# Fitting a minibinder to an ABM domain-containing protein

How does a small protein grip a surface that is partly greasy and partly charged? Burying nonpolar atoms pays, but every polar group stripped of water needs a new partner. That was the problem posed by this ABM domain-containing protein, whose site combined an acid-rich helix, a loop and an exposed β-strand.

The target sequence: MPVPTALADPTLARCDRGTVRLCRCCGHVALWFNGIALTMTREEMGTMRDTLDAVREAAARPGAVWGWSLRAETGRQKVVFELWGDDADVLANLLHEADAVLDLDAILLQTLGPRPRS

The starting minibinder, 70 residues long: GRDPRGRVVVVIEVSDGSSTFILEGVARRASRREARAEERRIAREFLRRIRERRASSGRRRRYRFVAEIV

Folding the sequences together gives this model.
């Protein structure tokens, strides 16, 4: 028997190091990564993505090895992610995947659900 | 050990009305000259991203960038 969607918070993205889930009751996004939990709004997730993205392309070079420490300070939480090896890339991709799932759901509702209003 | 002569330290801060994310990174280079070149490259790329963000969305997020050679 499938788990009813209304009773479970859906997983938006998953990898071997973490997950991103949507809390349907408030619309916040719950991130688990390398044992650290962070709850944030979708807008805050976008800010986190921008932070990681600003570094990934700028710092990318063949053979470059970076160690990263990401401090997240929201109104509710202050946590630190230690990002070793490819953790920063994995985390950025996880957040991008989660955001894409949210976008896809919105597109499907517009296409298959109630007709758009003026 | 690390060779402190060629380390680049980068701090990037992005904030909005409710949150701040601070990413600090360290990378090694073979010399201080190479580290300084890397610092300048990263700074140029970050400034490009700020310009793109301000052109597309305006004032939703604030960006701050610092790079140092250690």
């Amino acid at each position: 028997m499938p788990v009813p969607t209304a009773l479970a918070d859906p997983t938006l993205a998953r990898c071997d190091r973490g997950t991103v889930r949507l809390c349907r009751c408030c619309g916040h996004v719950a991130l688990w990564f390398n044992g650290i939990a962070l709850t944030m709004t979708r807008e805050e997730m976008g800010t986190m993505r921008d932070t990681l993205d600003a570094v990934r392309e700028a710092a990318a070079r063949p053979g470059a090895v970076w160690g990263w420490s990401l401090r997240a300070e929201t109104g509710r939480q202050k946590v630190v992610f230690e990002l070793w090896g490819d953790d920063a890339d994995v985390l950025a991709n996880l957040l991008h995947e989660a955001d894409a799932v949210l976008d896809l759901d919105a597109i499907l509702l517009q296409t298959l659900g109630p007709r758009p209003r003026s | 050990g690390r060779d402190p002569r060629g380390r680049v330290v980068v701090v990037i801060e992005v904030s909005d009305g409710s949150s701040t994310f601070i990413l600090e990174g360290v990378a090694r280079r073979a010399s201080r000259r190479e580290a300084r070149a890397e610092e300048r490259r990263i700074a140029r790329e970050f400034l490009r991203r700020i310009r793109e963000r301000r052109a597309s969305s305006g004032r939703r997020r604030r960006y701050r960038f610092v790079a140092e050679i250690v």

Nothing here was measured at the bench; every structure and every outcome was computed. Each mutant was built on the best design so far, which I will call the parent sequence, and was judged against it.

## 1. p.Ser18Arg

With p.Ser18Arg, the binder's predicted hold on the target loosened. This loop serine had hydrogen-bonded to target Glu44 and, backbone to backbone, to Gly75. Arginine lost both bonds and only brushed the target from Glu73 to Gly75. Despite the acids nearby, a small hydroxyl apparently suited this turn better than a long cation, and serine stayed.

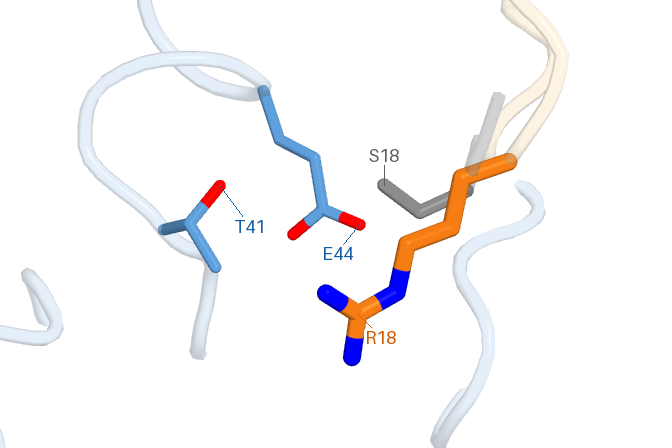
The p.Ser18Arg swap, with the old side chain in gray, the new one in orange, and target Thr41 and Glu44 in blue. The close-ups each come from a single predicted structure, whose polar contacts are dashed; the description keeps to bonds found in a majority of the models.

## 2. p.Ile12Glu

According to the prediction, the p.Ile12Glu mutant bound far worse than the parent sequence. Ile12, on the binder's first strand, had rested against target Val55; with glutamate there, the binder could not be placed reliably. The likely cause was the cost of burying a carboxylate against hydrocarbon. The swap was dropped.

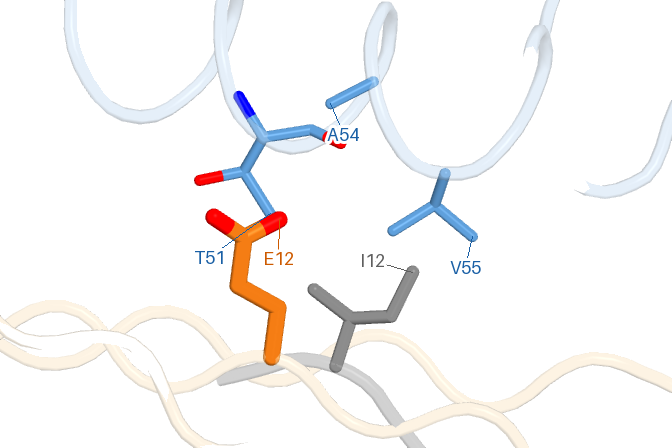
The p.Ile12Glu swap beside target Thr51, Ala54 and Val55.

## 3. p.Ala27Glu and p.Arg49Trp

Together, p.Ala27Glu and p.Arg49Trp were expected to strengthen the complex. On the binder's second strand, Glu27 kept alanine's contact with target Trp66 and added a salt bridge to target Arg61. On the binder's helix, Trp49 replaced arginine's salt bridge to target Glu57 with a hydrogen bond, gave up a bond to the Asp53 backbone, and lay across Asp50, Asp53, Ala54 and Glu57. Binder Arg41 and Ile42 also reached target Ala59.

Either the new charge pair or the broad indole ring could have helped, so I cannot credit one alone. Both swaps entered the parent sequence.

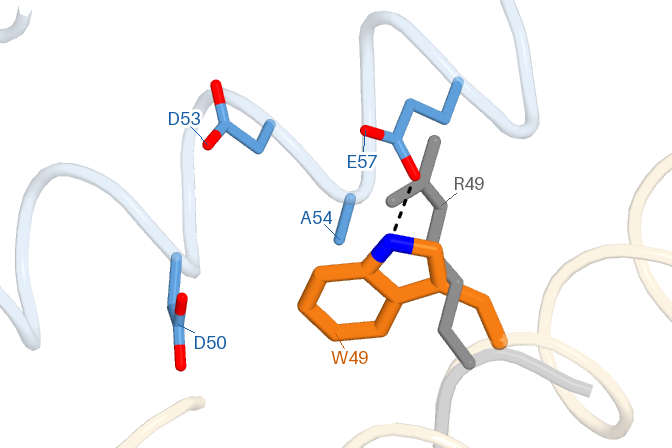
The p.Arg49Trp swap with target Asp50, Asp53, Ala54 and Glu57.

## 4. p.Glu38Asp

With p.Glu38Asp, the modelled grip weakened. This position on the binder's helix kept its salt bridge to target Arg61, but contacts shifted elsewhere: binder Ile42 left target Ala59, and binder Ser18 lost its backbone bond to Gly75, while other contacts formed. Perhaps the shorter acid maintained its pairing only by moving the binder. Glutamate was retained.

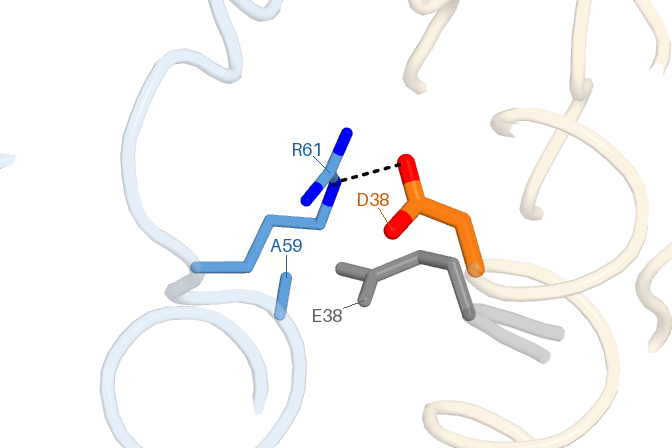
The p.Glu38Asp swap near target Ala59 and Arg61.

## 5. p.Arg41Lys

The p.Arg41Lys mutant was predicted to bind less well than the parent sequence. From the binder's helix, Arg41 had hydrogen-bonded to the backbone of target Ala58 and Ala59. Lysine lost those bonds and merely grazed target Arg61. Since the charge was unchanged, I would infer that the forked guanidinium, with its spread of donors, was what mattered. Arginine stayed.

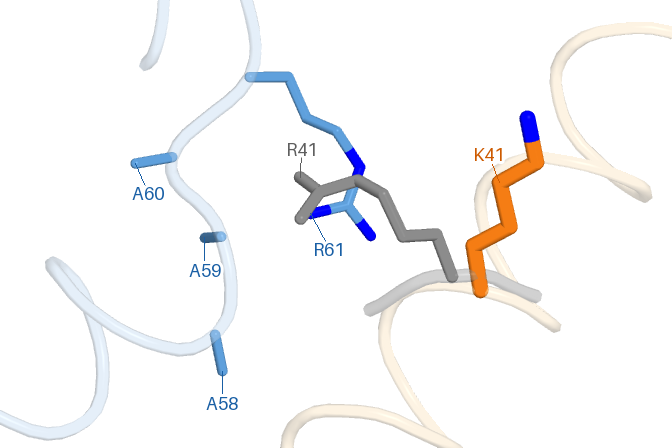
The p.Arg41Lys swap alongside target Ala58, Ala59, Ala60 and Arg61.

## 6. p.Leu23Met

The p.Leu23Met swap was expected to stabilize the complex. In the parent sequence, this second-strand leucine touched target Val55, Trp68 and Leu70. Methionine kept those neighbours and also reached Thr51 and Leu52. Its flexible, unbranched chain probably fitted better into the hydrophobic seam between the target's helix and strand. Met23 was carried forward.

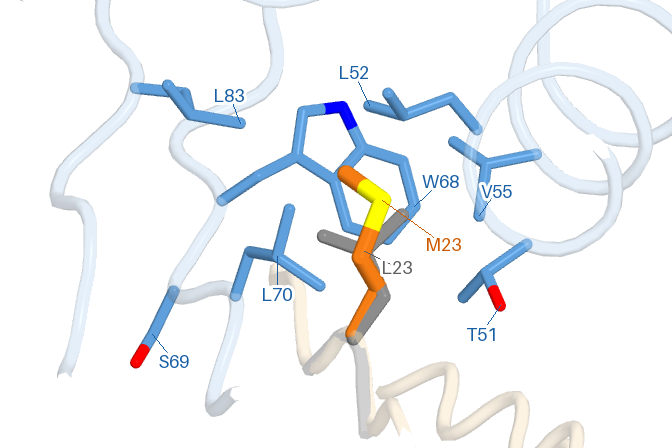
The p.Leu23Met swap among target Thr51, Leu52, Val55, Trp68, Leu70 and Leu83.

## 7. p.Val14Ser and p.Gly25Trp

With p.Val14Ser and p.Gly25Trp, the computed hold loosened sharply. Val14, on the binder's first strand, had met target Thr47, Asp50 and Thr51, while Gly25, on its second, skimmed Trp66, Gly67 and Trp68. The mutant gave no trustworthy arrangement to inspect. Serine may have removed useful packing, or tryptophan may have found no room; the effects could not be separated, and both swaps were discarded.

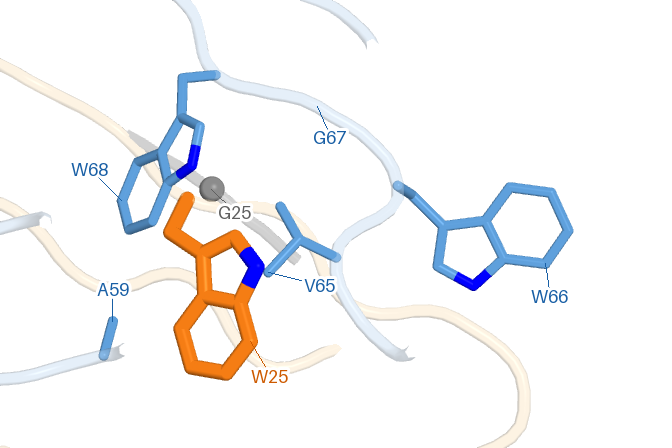
The p.Gly25Trp swap with target Ala59, Val65, Trp66, Gly67 and Trp68.

## 8. p.Ser19Asn

In the prediction, the p.Ser19Asn mutant bound much worse than the parent sequence. Like serine, this second-strand asparagine sat against target Glu44 and Thr74, and it even added a hydrogen bond to Glu44. Next door, however, binder Ser18 lost its bonds to Glu44 and Gly75. The larger amide seemed to gain its bond at the expense of the turn, and it was not kept.

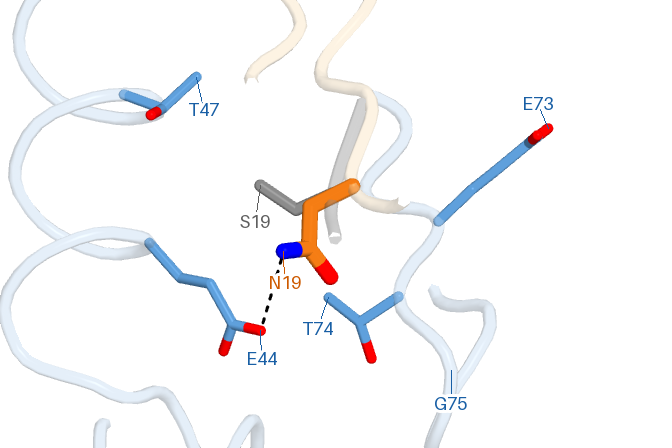
The p.Ser19Asn swap near target Glu44, Thr47, Glu73, Thr74 and Gly75.

## 9. p.Glu45Asp

The p.Glu45Asp swap was expected to leave the complex about as strong as before. Either acid on the binder's helix leaned against target Ala58, whose methyl group offered no charge to pair with. Binder Ile42 gained contact with that alanine, while binder Trp49 lost its hydrogen bond to Glu57. Side-chain length seemed unimportant here, and the parent sequence stood.

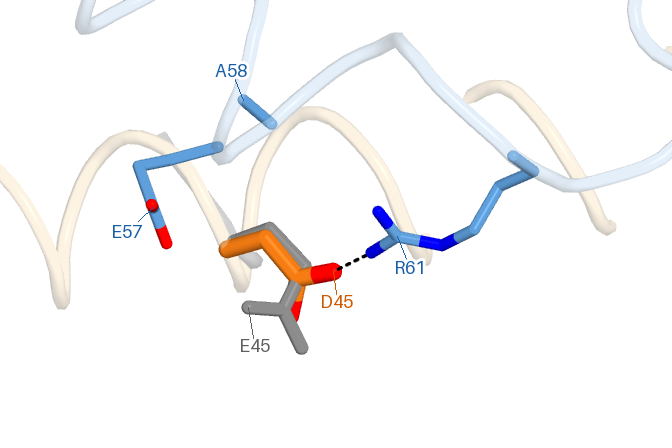
The p.Glu45Asp swap beside target Glu57, Ala58 and Arg61.

## 10. p.Ile42Val

With p.Ile42Val, the predicted hold tightened. Isoleucine on the binder's helix had touched target Ala59 and Trp66, whereas valine kept only Trp66. But binder Phe46 now reached target Val55 and Ala59, and binder Met23 reached Leu83. Some contacts disappeared, including that of binder Ile12 with Val55. Trimming a carbon may have let the surrounding hydrophobic groups settle more comfortably. Val42 joined the parent sequence.

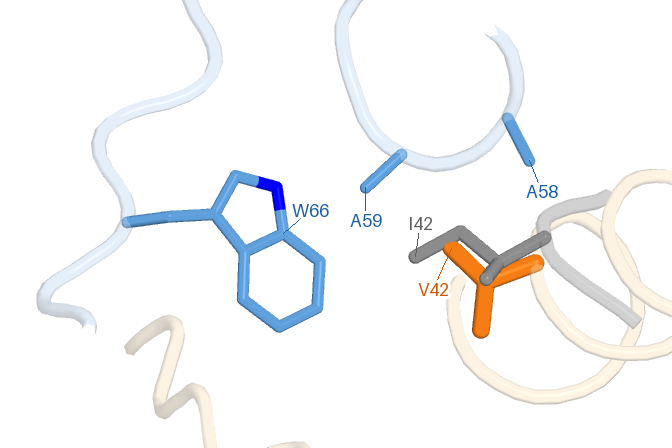
The p.Ile42Val swap with target Ala58, Ala59 and Trp66.

## 11. p.Phe21Met

The p.Phe21Met mutant was computed to bind about as well as the parent sequence. From the second strand, methionine preserved the ring's contacts with target Glu44, Thr47, Met48, Thr51 and Ala72, though not with Met40 or Leu70. Binder Ser18 also regained its backbone bond to Gly75. This pocket appeared to accept hydrophobic bulk without requiring an aromatic ring. Phenylalanine remained.

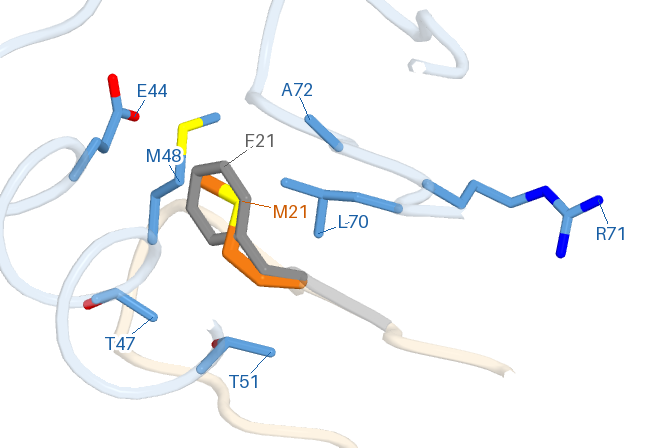
The p.Phe21Met swap among target Glu44, Thr47, Met48, Thr51, Leu70 and Ala72.

## 12. p.Tyr63Leu

The p.Tyr63Leu swap was expected to weaken the complex greatly. Tyr63, on the binder's third strand, had hydrogen-bonded to target Asp50. Leucine, shorter and without a hydroxyl, made no lasting contact with the target, and binder Phe21 and Phe46 lost some packing too. Tyrosine may therefore have both anchored Asp50 and braced the wider interface. It was retained.

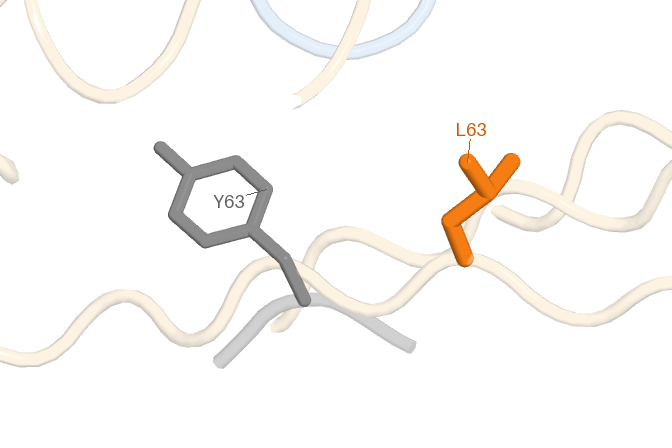
The p.Tyr63Leu swap, with the old binder laid onto the new pose and no target residue close enough to draw.

## 13. p.Glu38Asp

With p.Glu38Asp, now in a parent sequence carrying Met23 and Val42, the modelled hold slackened greatly. Again the salt bridge to target Arg61 survived. Despite some new contacts, binder Val10 left target Trp66, Met23 left Thr51, and Val26 lost its backbone bond to Gly67. Both attempts suggested that glutamate's extra reach let the charge pair form without disturbing the rest of the interface. Glu38 stayed.

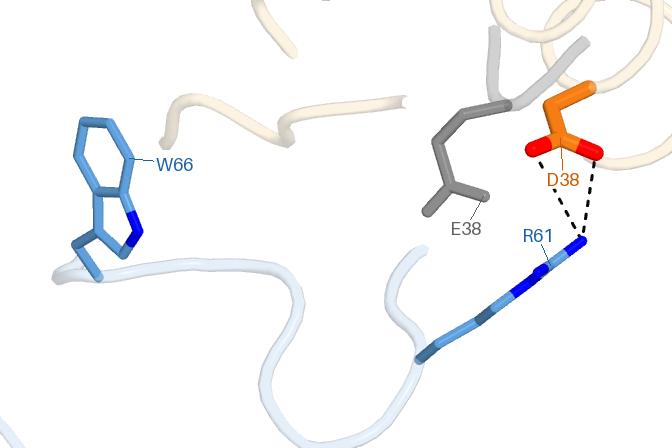
The p.Glu38Asp swap near target Arg61 and Trp66.

## 14. p.Val14Ile

According to the prediction, the p.Val14Ile mutant bound much like the parent sequence. Both β-branched side chains lay against target Thr47 and Thr51, so the added carbon apparently fitted without finding a new partner. Binder Arg53 lost its salt bridge to target Asp53 at no evident overall cost. Valine was kept.

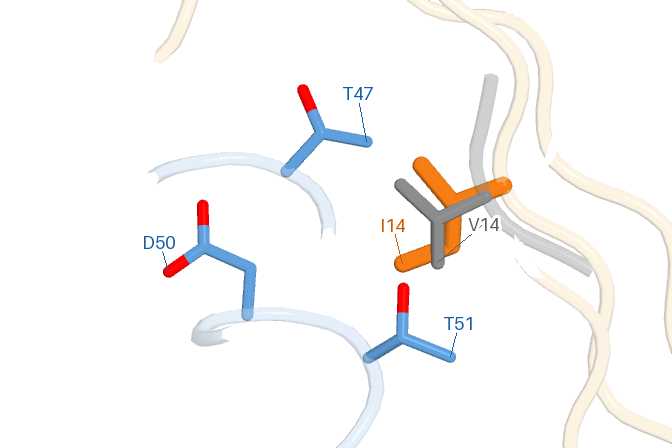
The p.Val14Ile swap beside target Thr47, Asp50 and Thr51.

## 15. p.Ser18Leu and p.Arg61Asp

The pair p.Ser18Leu and p.Arg61Asp was expected to destabilize the complex severely. Leucine could not replace serine's hydrogen bond to target Glu44. The binder's own Arg61, in a loop, had hydrogen-bonded to target Thr47 and formed a salt bridge with Asp50; aspartate instead put a negative charge beside that acid. Binder Arg59 picked up a bond to Thr47, evidently without rescuing the mutant. Either swap could have done the damage, and neither went forward.

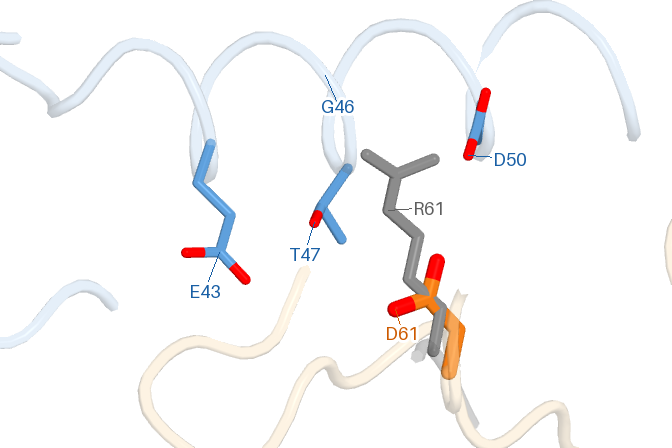
The p.Arg61Asp swap with target Glu43, Gly46, Thr47 and Asp50.

## 16. p.Glu45Asn

With p.Glu45Asn, the predicted hold was essentially unchanged. Asparagine stayed against target Ala58 and added a hydrogen bond to its backbone. Binder Ile12 and Val14 gained contacts along the target's helix while binder Phe46 lost some, so the changes may have cancelled. Position 45 did not seem to need a charge, but the parent sequence stood.

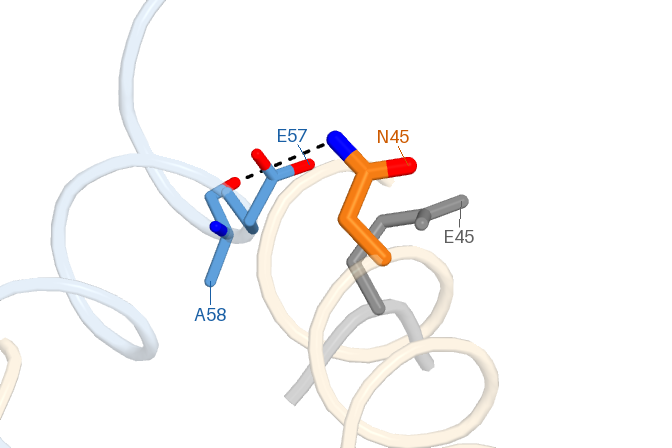
The p.Glu45Asn swap next to target Glu57 and Ala58.

## 17. p.Glu27Val

The p.Glu27Val mutant was predicted to bind far more weakly than the parent sequence. Glutamate had paired with target Arg61 and rested against Ala64 and Trp66. Valine held none of these steadily, and binder Val42 also lost Trp66. This argued for a long acidic side chain facing the target's loop, although it did not reveal how much of the earlier joint gain came from Glu27. Glutamate stayed.

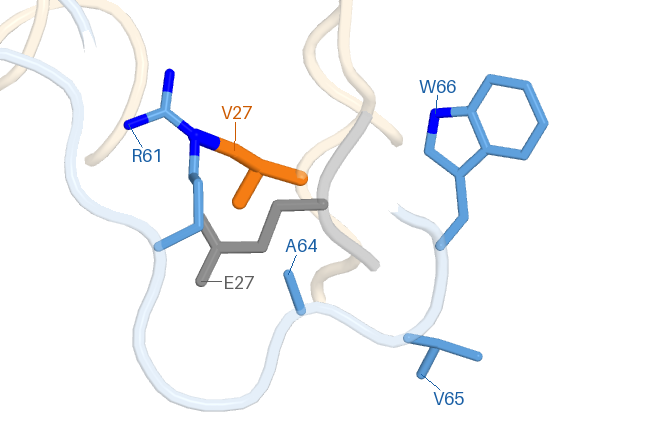
The p.Glu27Val swap with target Arg61, Ala64, Val65 and Trp66.

## 18. p.Arg29Tyr

The p.Arg29Tyr swap was expected to weaken the complex. Arg29, on the binder's second strand, had sat near the like charge of target Arg61. Tyrosine removed that apparent repulsion but made only glancing contact with Arg61 and Trp66. Meanwhile binder Glu27 lost its salt bridge, and Val26 its backbone bond to target Gly67. The rigid ring may have disturbed its neighbours, and it was rejected.

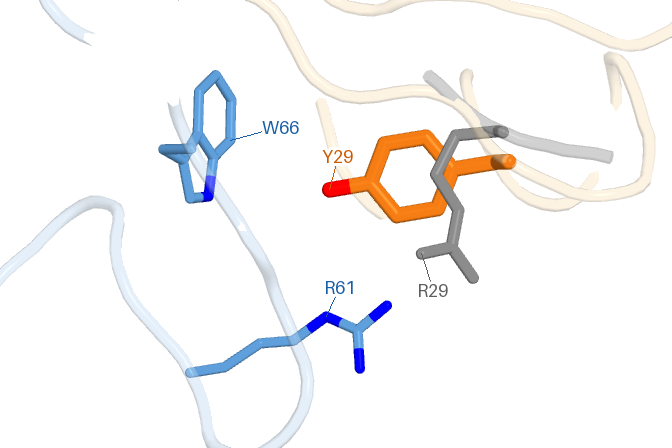
The p.Arg29Tyr swap near target Arg61 and Trp66.

## 19. p.Arg29Gln

With p.Arg29Gln, the computed hold stayed about the same. Glutamine also removed the like charge and scarcely met target Arg61, but left the surrounding contacts intact. I would infer that the repulsion had cost little, and that tyrosine's trouble came from its shape. The parent sequence kept arginine.

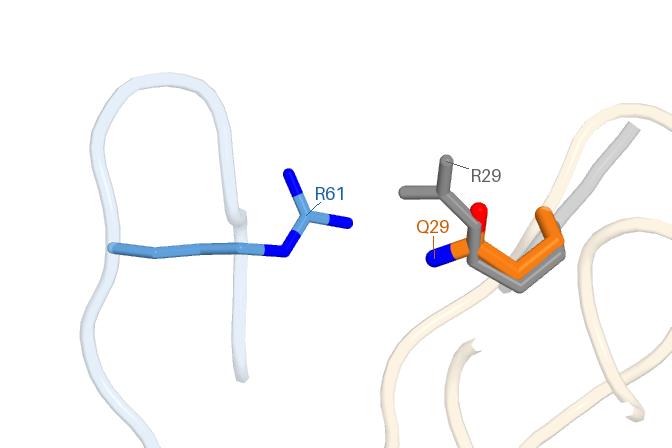
The p.Arg29Gln swap beside target Arg61.

## The resulting design

The best design carried p.Leu23Met, p.Ala27Glu, p.Ile42Val and p.Arg49Trp. It was predicted to bind far better than the starting minibinder, with a confidently modelled interface.

Its sequence: GRDPRGRVVVVIEVSDGSSTFIMEGVERRASRREARAEERRVAREFLRWIRERRASSGRRRRYRFVAEIV

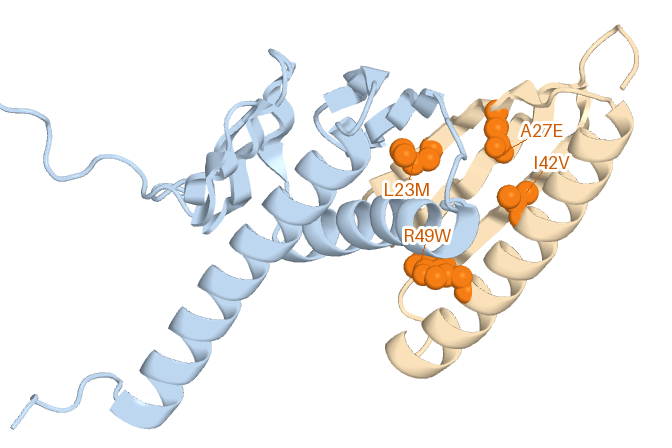
The whole final complex, with the target in pale blue, the binder in pale orange, and side chains that differ from the start as orange spheres.

## What this target wanted from a binder

The predictions favored a strand paired with the target's own, joining the backbones of binder Thr20, Ile22, Glu24 and Val26 to target Glu73, Arg71, Ser69 and Gly67. Beside it, they favored fitted hydrophobic groups on the binder: phenylalanine or methionine at 21, methionine at 23, valine or isoleucine at 14, and valine at 42, with Phe46 and Trp49 covering the target's helix.

Around that core, they favored polar groups of the proper reach. Binder Glu27 and Glu38 paired with target Arg61, and binder Arg41 bonded to the nearby backbone. Binder Tyr63, Arg53 and Arg61 engaged target Asp50, while small serines at 18 and 19 suited the turn by target Glu44. Binder position 45 tolerated aspartate or asparagine, and 29 tolerated glutamine.

What the predictions advised against in the binder was an acid at 12, larger residues at 18 or 19, valine at 27, tyrosine at 29, and leucine at 63. Even swaps that preserved charge, aspartate at 38 and lysine at 41, were disfavored, so the length and shape of a side chain appeared to matter along with its charge.